Researcher: The target is a LuxR family transcriptional regulator from Janibacter: MRDQPIRVLLVDDDPLVRSGVRLMLEASADLLVVGDVGSGEEAVPAVQAHRPDVVLMDYRMGELNGIQAIAELRRLDRPPRVVLLTTFDLGDLPLQAVRAGADGFLLKTAGPDEIAQAVRDAAAGHAPMSPASARHVLTHVRSDVADGRRAEAVQRVEVLSDREREVCVLMARGATTASAAAELFVSESTVKTHLRSAEAKLRVGSRAELAILVDRAGLV

The starting minibinder is: SSERERREREKQRELKRELAELVDKYDDLEEENGDDDDDEDEEELVFEIIEIYIKYRRAMRKLQ

Modelled complex:
Amino acid sequence: MRDQPIRVLLVDDDPLVRSGVRLMLEASADLLVVGDVGSGEEAVPAVQAHRPDVVLMDYRMGELNGIQAIAELRRLDRPPRVVLLTTFDLGDLPLQAVRAGADGFLLKTAGPDEIAQAVRDAAAGHAPMSPASARHVLTHVRSDVADGRRAEAVQRVEVLSDREREVCVLMARGATTASAAAELFVSESTVKTHLRSAEAKLRVGSRAELAILVDRAGLV
Amino acid sequence: SSERERREREKQRELKRELAELVDKYDDLEEENGDDDDDEDEEELVFEIIEIYIKYRRAMRKLQ
């Protein structure tokens, strides 16, 4: 059981929303609203002044949107957890929020119990958001992992000579050493020598690993 | 300190590895289950991936 309440900062340019969310949270004894501000520009100073555990951040705040404010908060030495609160759950908004450093995403139509639980979940290090929002974010995470693997594979294959690269591409496409030799106009012994050298340079232990790496590098 | 920086880089690398492993596990599950979007084990994995991704992004900031 916590000794102190979870400290919450509200950031929303609509004073009615700030008042409504405060009332919802004040119904829970384990939550304390330590401040509220009306703009993204005020968010960093308010976090530094109040040291909240969780920030509930509105997406739309004039020209400076909540995404930009989240990014600024993430640069602090001890950044708070940030839950983006929005009127609409459209398109790629949950993705944009997580990319900027949000810990969760919630609709403003959420009831008091849902908002309170989202604050508790964020403070505990969980990601409060709907399963639908989570799956949308997952699509990006899968793409990010794939991009990172591609970048690493591209760097790794740079150590290969031109001939080693040609051999690796043919082998990844399913060529035999004999057919690769025929296509490259070299002996099969030469293909095996290049392949052995390439496998050593790439630190792969099998033709399956080689094929995966070559594919990730975009060579096939 | 130098020791703090080393610990944060190691943490970042570990989170990146874990994230990639969980994504692979999800991809394998999706291939097996196909059209069973209501699988509770799959949903739990989705949230686990999101939470690890968020931790990874926080660790990246600390290494600026």

Modeller: Every structure and binding outcome here is predicted, and nothing is measured.

Researcher: Binder Leu19 packs against target Val141 and Val145, while binder Arg58 salt-bridges target Asp103. Does Leu19Lys/Arg58Lys weaken the hold?

Modeller: Yes, the predicted hold is much weaker, and no reliable pose emerges. A charge against two valines is the likelier problem, though neither change is isolated.

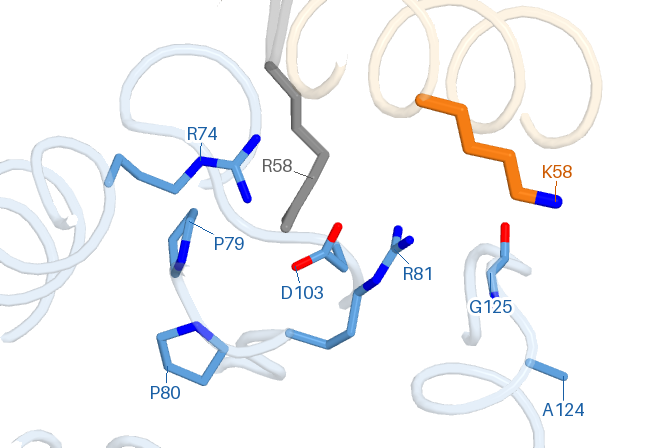
Arg58Lys overlaid on the earlier design's pose near target Arg74, Arg81 and Asp103, with the old side chain gray, the new orange and target residues blue. Throughout, dashed lines are the polar contacts of just the one model drawn; the discussion ignores those that don't recur across predictions.

Researcher: Binder Glu51 hydrogen-bonds to target His126 and Ala127's backbone, and binder Arg61 to target Arg74's backbone. Would you expect Glu51Ile/Arg61Glu to help engagement?

Modeller: No, it should hinder engagement. Glu61 salt-bridges Arg74, but Ile51 merely rests against His126. The lost hydrogen bonds may outweigh the new charge pair.

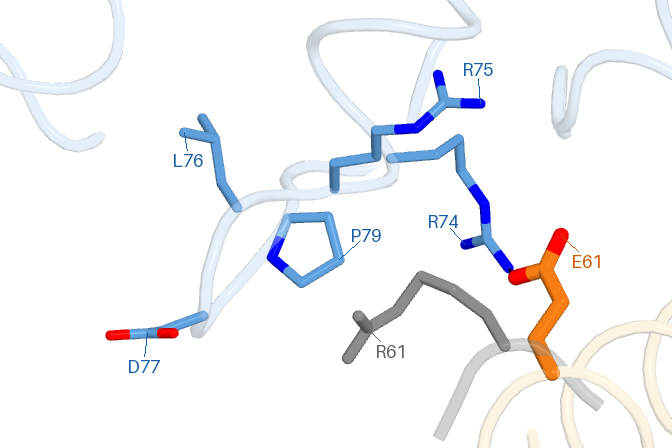
Arg61Glu near target Arg74 and Pro79.

Researcher: Binder Glu43 lies against target Pro131, and binder Gln64 has no lasting contact. Would Glu43Ala/Gln64Met bind better or worse than the running best?

Modeller: Far worse, by prediction, with no dependable pose. Those sparse contacts don't explain such a drop.

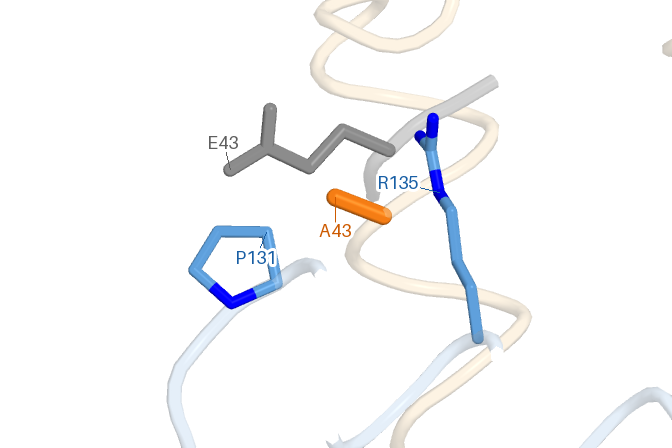
Glu43Ala near target Pro131 and Arg135.

Researcher: Binder Tyr26 hydrogen-bonds to target Arg135 and touches Leu138 and Arg142. Binder Val46 meets target Ala134, Arg135 and Leu138. Does Tyr26Leu/Val46Leu loosen the hold?

Modeller: No, the modelled hold becomes firmer, making this the running best. Leu26 keeps only Leu138, while Leu46 keeps all three partners. The two leucines may fit more snugly around that nonpolar target residue.

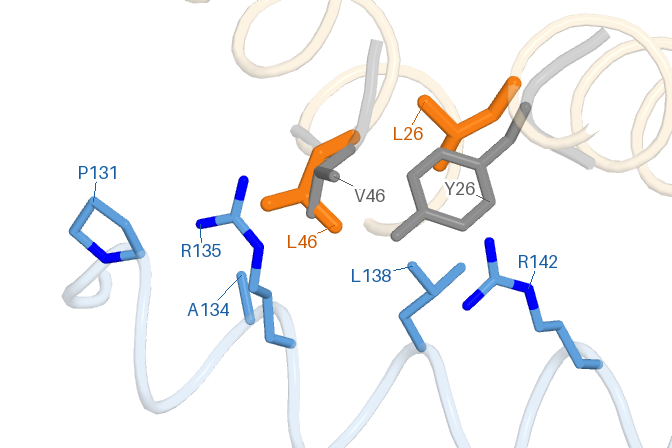
Val46Leu and Tyr26Leu near target Ala134, Arg135, Leu138 and Arg142.

Researcher: Binder Glu30 salt-bridges target Arg142, and binder Glu51 hydrogen-bonds to target His126. Should Glu30Thr/Glu51Leu help engagement?

Modeller: No, it should hinder engagement severely. Thr30 loses touch with the target, and Leu51 meets His126 without a hydrogen bond. Removing both polar links probably accounts for it.

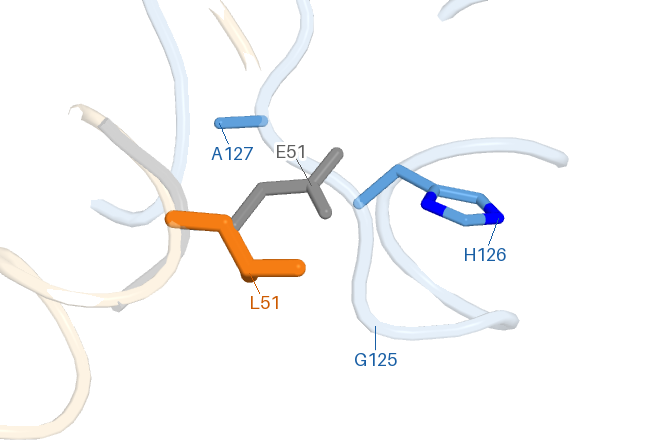
Glu51Leu near target His126 and Ala127.

Researcher: Binder Glu30 pairs with target Arg142, while binder Arg57 grazes target Val98, Arg99 and Asp144. Would Glu30Asp/Arg57Glu bind better or worse?

Modeller: Neither; predicted binding is about the same, so the running best stays. Asp30 preserves the salt bridge, suggesting charge matters more than length there. Glu57 sits near the like-charged Asp144, perhaps offset by small contact gains nearby.

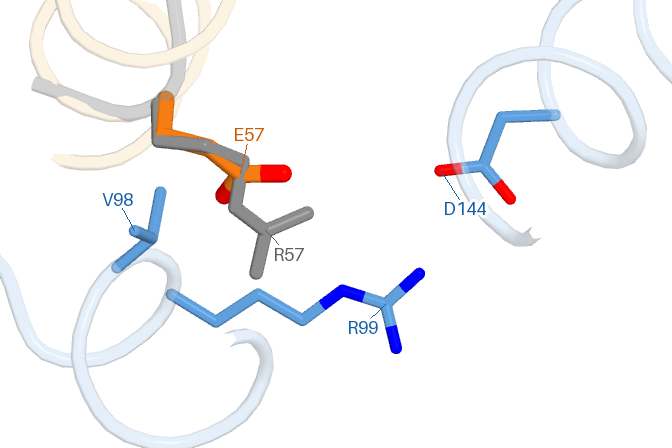
Arg57Glu near target Val98, Arg99 and Asp144.

Researcher: Binder Glu43 touches target Pro131, and binder Leu46 sits against target Ala134, Arg135 and Leu138. Does Glu43Leu/Leu46Tyr reduce the hold?

Modeller: Yes, the computed hold falls sharply. Leu43 still touches Pro131, but Tyr46 loses Ala134, and binder Phe47 loses Pro131. Tyrosine may be too bulky here.

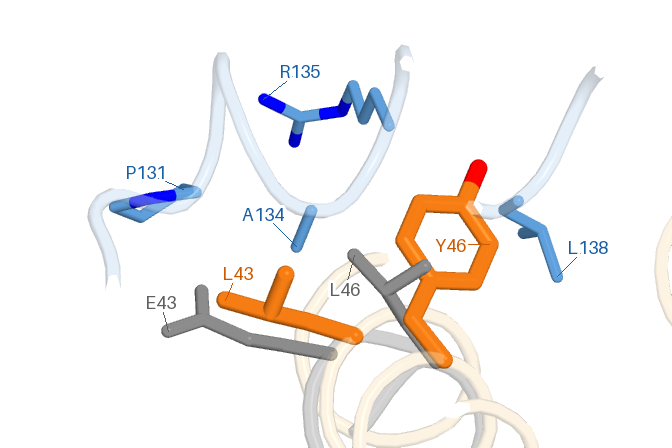
Leu46Tyr and Glu43Leu near target Pro131, Ala134, Arg135 and Leu138.

Researcher: Binder Ile50 nestles against target Met129, Ala134 and Val137. Would you expect replacing it and Glu43, beside target Pro131, with Glu43Tyr/Ile50Leu to help?

Modeller: No, it should hinder engagement greatly. Tyr43 retains Pro131, Leu50 trades Ala134 for target Ala127, and binder Tyr53 loses its hydrogen bond to target His140. Isoleucine's shape may matter, though the tyrosine at 43 could also be responsible.

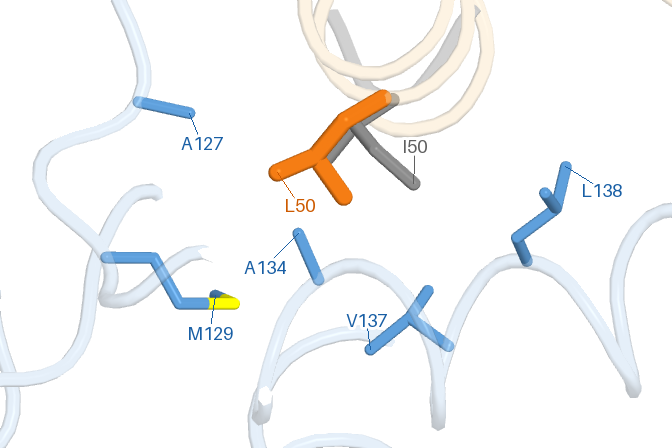
Ile50Leu near target Ala127, Met129, Ala134 and Val137.

Researcher: Binder Asp24 salt-bridges target Arg149, and binder Leu46 covers target Ala134, Arg135 and Leu138. How would Asp24Phe/Leu46Glu compare with the running best?

Modeller: It is predicted to bind worse. Phe24 leans on target Val145 and Arg149, Glu46 keeps only Leu138, and binder Phe47 loses target Met129 and Pro131. Breaking a salt bridge and putting charge into a nonpolar patch could both hurt.

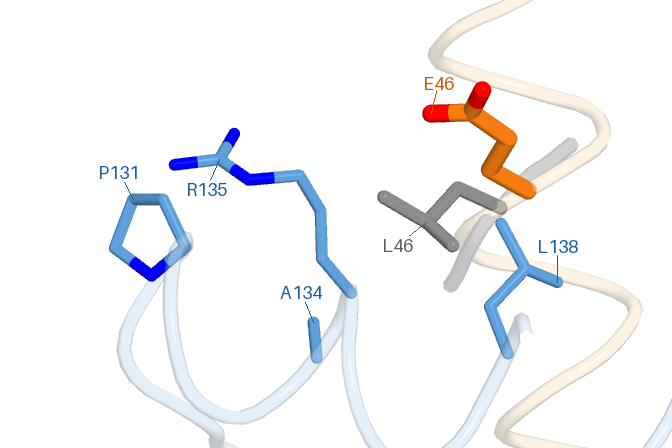
Leu46Glu near target Ala134, Arg135 and Leu138.

Researcher: Binder Arg57 only brushes target Val98, Arg99 and Asp144, and binder Arg61 now has no stable contact. Does Arg57Leu/Arg61Glu weaken the hold?

Modeller: No, the predicted hold is firmer, and this becomes the running best. Leu57 packs against Val98 and Arg99, while Glu61 salt-bridges target Arg74. Shedding two positive charges near target arginines plausibly helps too. Arg61Glu's appearance here casts more suspicion on Glu51Ile for the earlier decline.

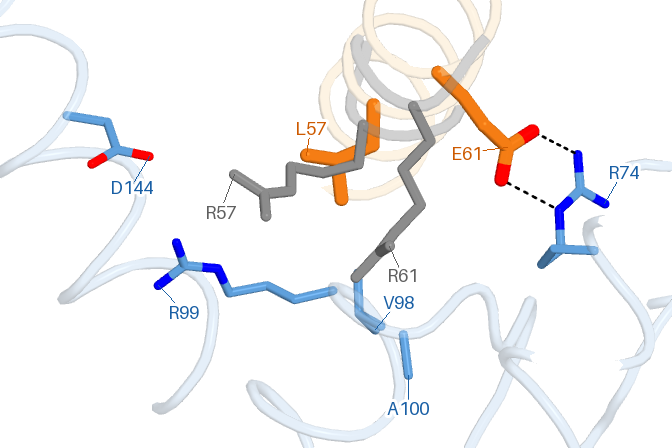
Arg61Glu and Arg57Leu near target Arg74, Val98 and Arg99.

Researcher: Binder Ala20 skims target Val145 and Arg149, and binder Ile54 rests on target Asp103. Should Ala20Ser/Ile54Lys help engagement?

Modeller: No, it should hinder engagement. Ser20 hydrogen-bonds to Arg149 and Lys54 salt-bridges Asp103, but binder Ile50, Glu51 and Tyr53 lose contacts with target Met129, His126 and Val98, respectively. Lysine may unsettle its neighbours.

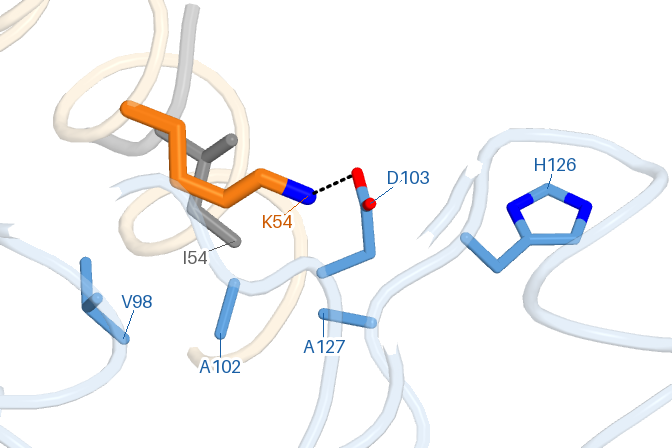
Ile54Lys near target Val98, Asp103 and His126.

Researcher: Binder Lys16 hardly reaches target Gly148, while binder Phe47 packs against target Met129, Pro131 and Ala134. Would Lys16Met/Phe47Asn bind better or worse?

Modeller: About the same, in the prediction, so neither change is kept. Asn47 loses contact, while Met16 meets target Asp144 and Val145, and binder Leu19 leaves its valines. Methionine's packing and small gains elsewhere may compensate.

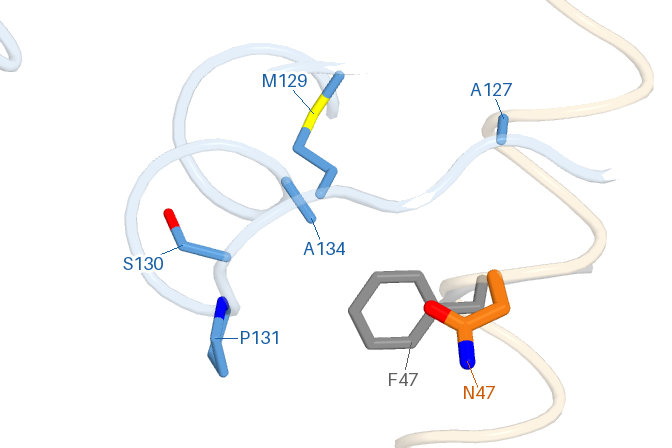
Phe47Asn near target Met129, Pro131 and Ala134.

Researcher: Neither binder Asp35, in the loop, nor Lys62, on the second helix, steadily touches the target. Does Asp35Pro/Lys62Ala reduce the hold?

Modeller: No, the modelled hold is essentially unaffected, and the running best stands. Both replacements also stay clear of the target, which probably explains it.

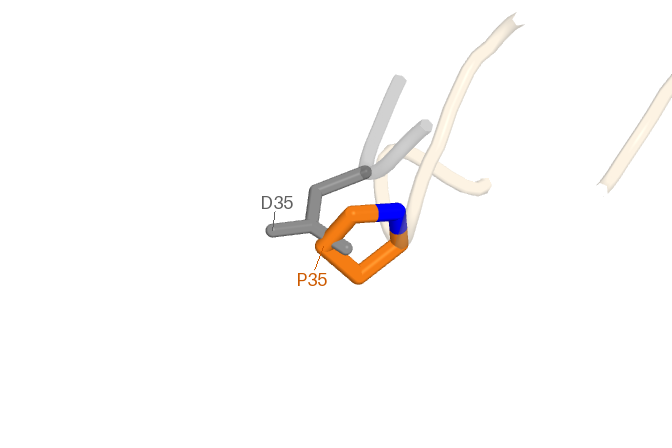
Asp35Pro, with no target residue near enough to draw.

Researcher: Binder Phe47 covers target Met129, Pro131 and Ala134, and binder Ile54 touches target Asp103. Would you expect Phe47Asn/Ile54Lys to help?

Modeller: No, it should hinder engagement badly. Asn47 makes no lasting contact. Lys54 pairs with Asp103, but binder Arg58 loses that salt bridge and binder Ile50 again leaves Met129. Lysine may compete with Arg58, with no Met16 to offset the missing ring.

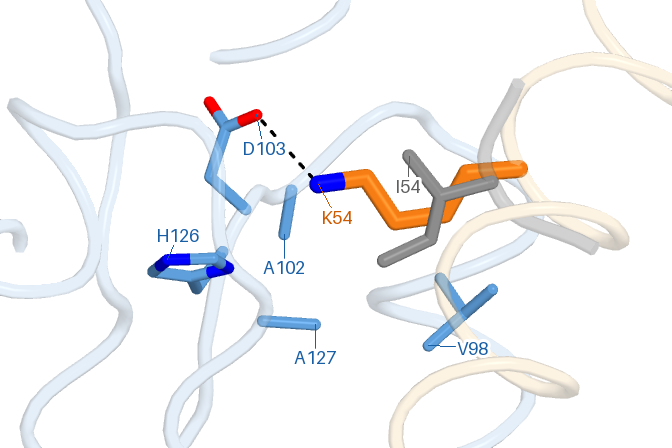
Ile54Lys near target Asp103, His126 and Ala127.

Researcher: Binder Glu43 touches target Pro131. Binder Arg58 salt-bridges target Asp103, hydrogen-bonds to Gly101's backbone and touches Arg74. Would Glu43Leu/Arg58Lys bind better or worse than the running best?

Modeller: Neither; predicted binding is similar, so it isn't carried forward. Leu43 keeps Pro131, and Lys58 keeps Asp103 while losing Gly101 and Arg74. Those retained contacts seem sufficient, pointing to Leu19Lys and Leu46Tyr as the likelier causes of the earlier drops.

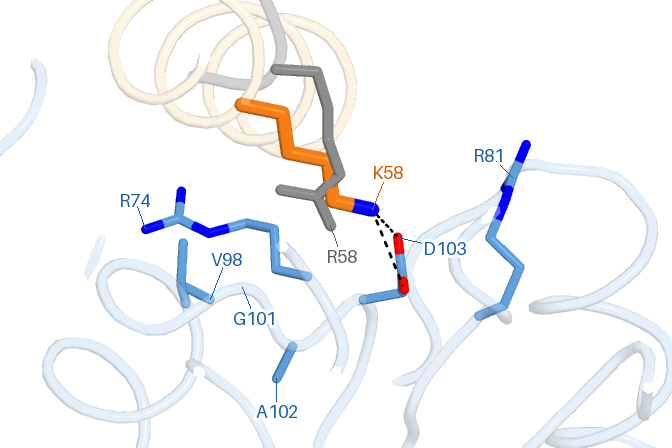
Arg58Lys near target Arg74, Arg81, Gly101 and Asp103.

Researcher: Which design is best overall?

Modeller: The one carrying Tyr26Leu/Val46Leu/Arg57Leu/Arg61Glu, predicted to bind better than the start, with a confidently modelled interface: SSERERREREKQRELKRELAELVDKLDDLEEENGDDDDDEDEEELLFEIIEIYIKYLRAMEKLQ

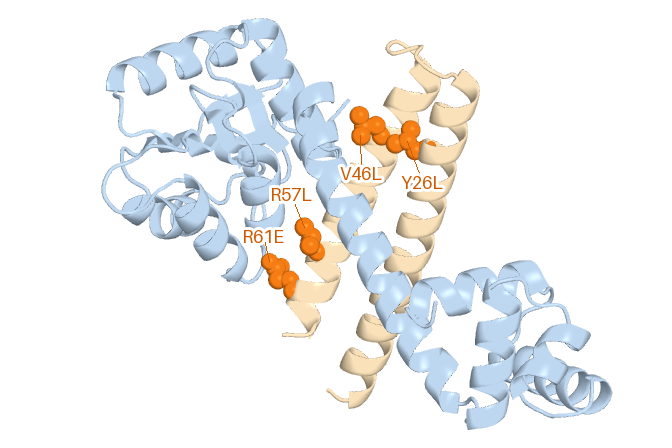
The final complex, with the target pale blue, the binder pale orange and side chains differing from the start as orange spheres.

Researcher: What does this target want from a binder?

Modeller: The changes came in pairs, so individual preferences are inferences. The predictions favor a nonpolar core, with binder Leu19 on target Val141 and Val145, Leu26 and Leu46 around target Leu138, Ile50 on target Met129 and Val137, and Tyr53 and Leu57 against target Val98. Binder Phe47 adds packing, though its loss can apparently be offset.

Around that core, they favor acids at binder positions 24, 27, 30 and 61 facing target Arg149, Arg142 and Arg74, Glu51 hydrogen-bonding to target His126, and a positive residue at 58 for target Asp103. They disfavor charge at binder positions 19 and 46, an aromatic ring at 46, nonpolar replacements at 51, and lysine at 54, even though it forms a salt bridge.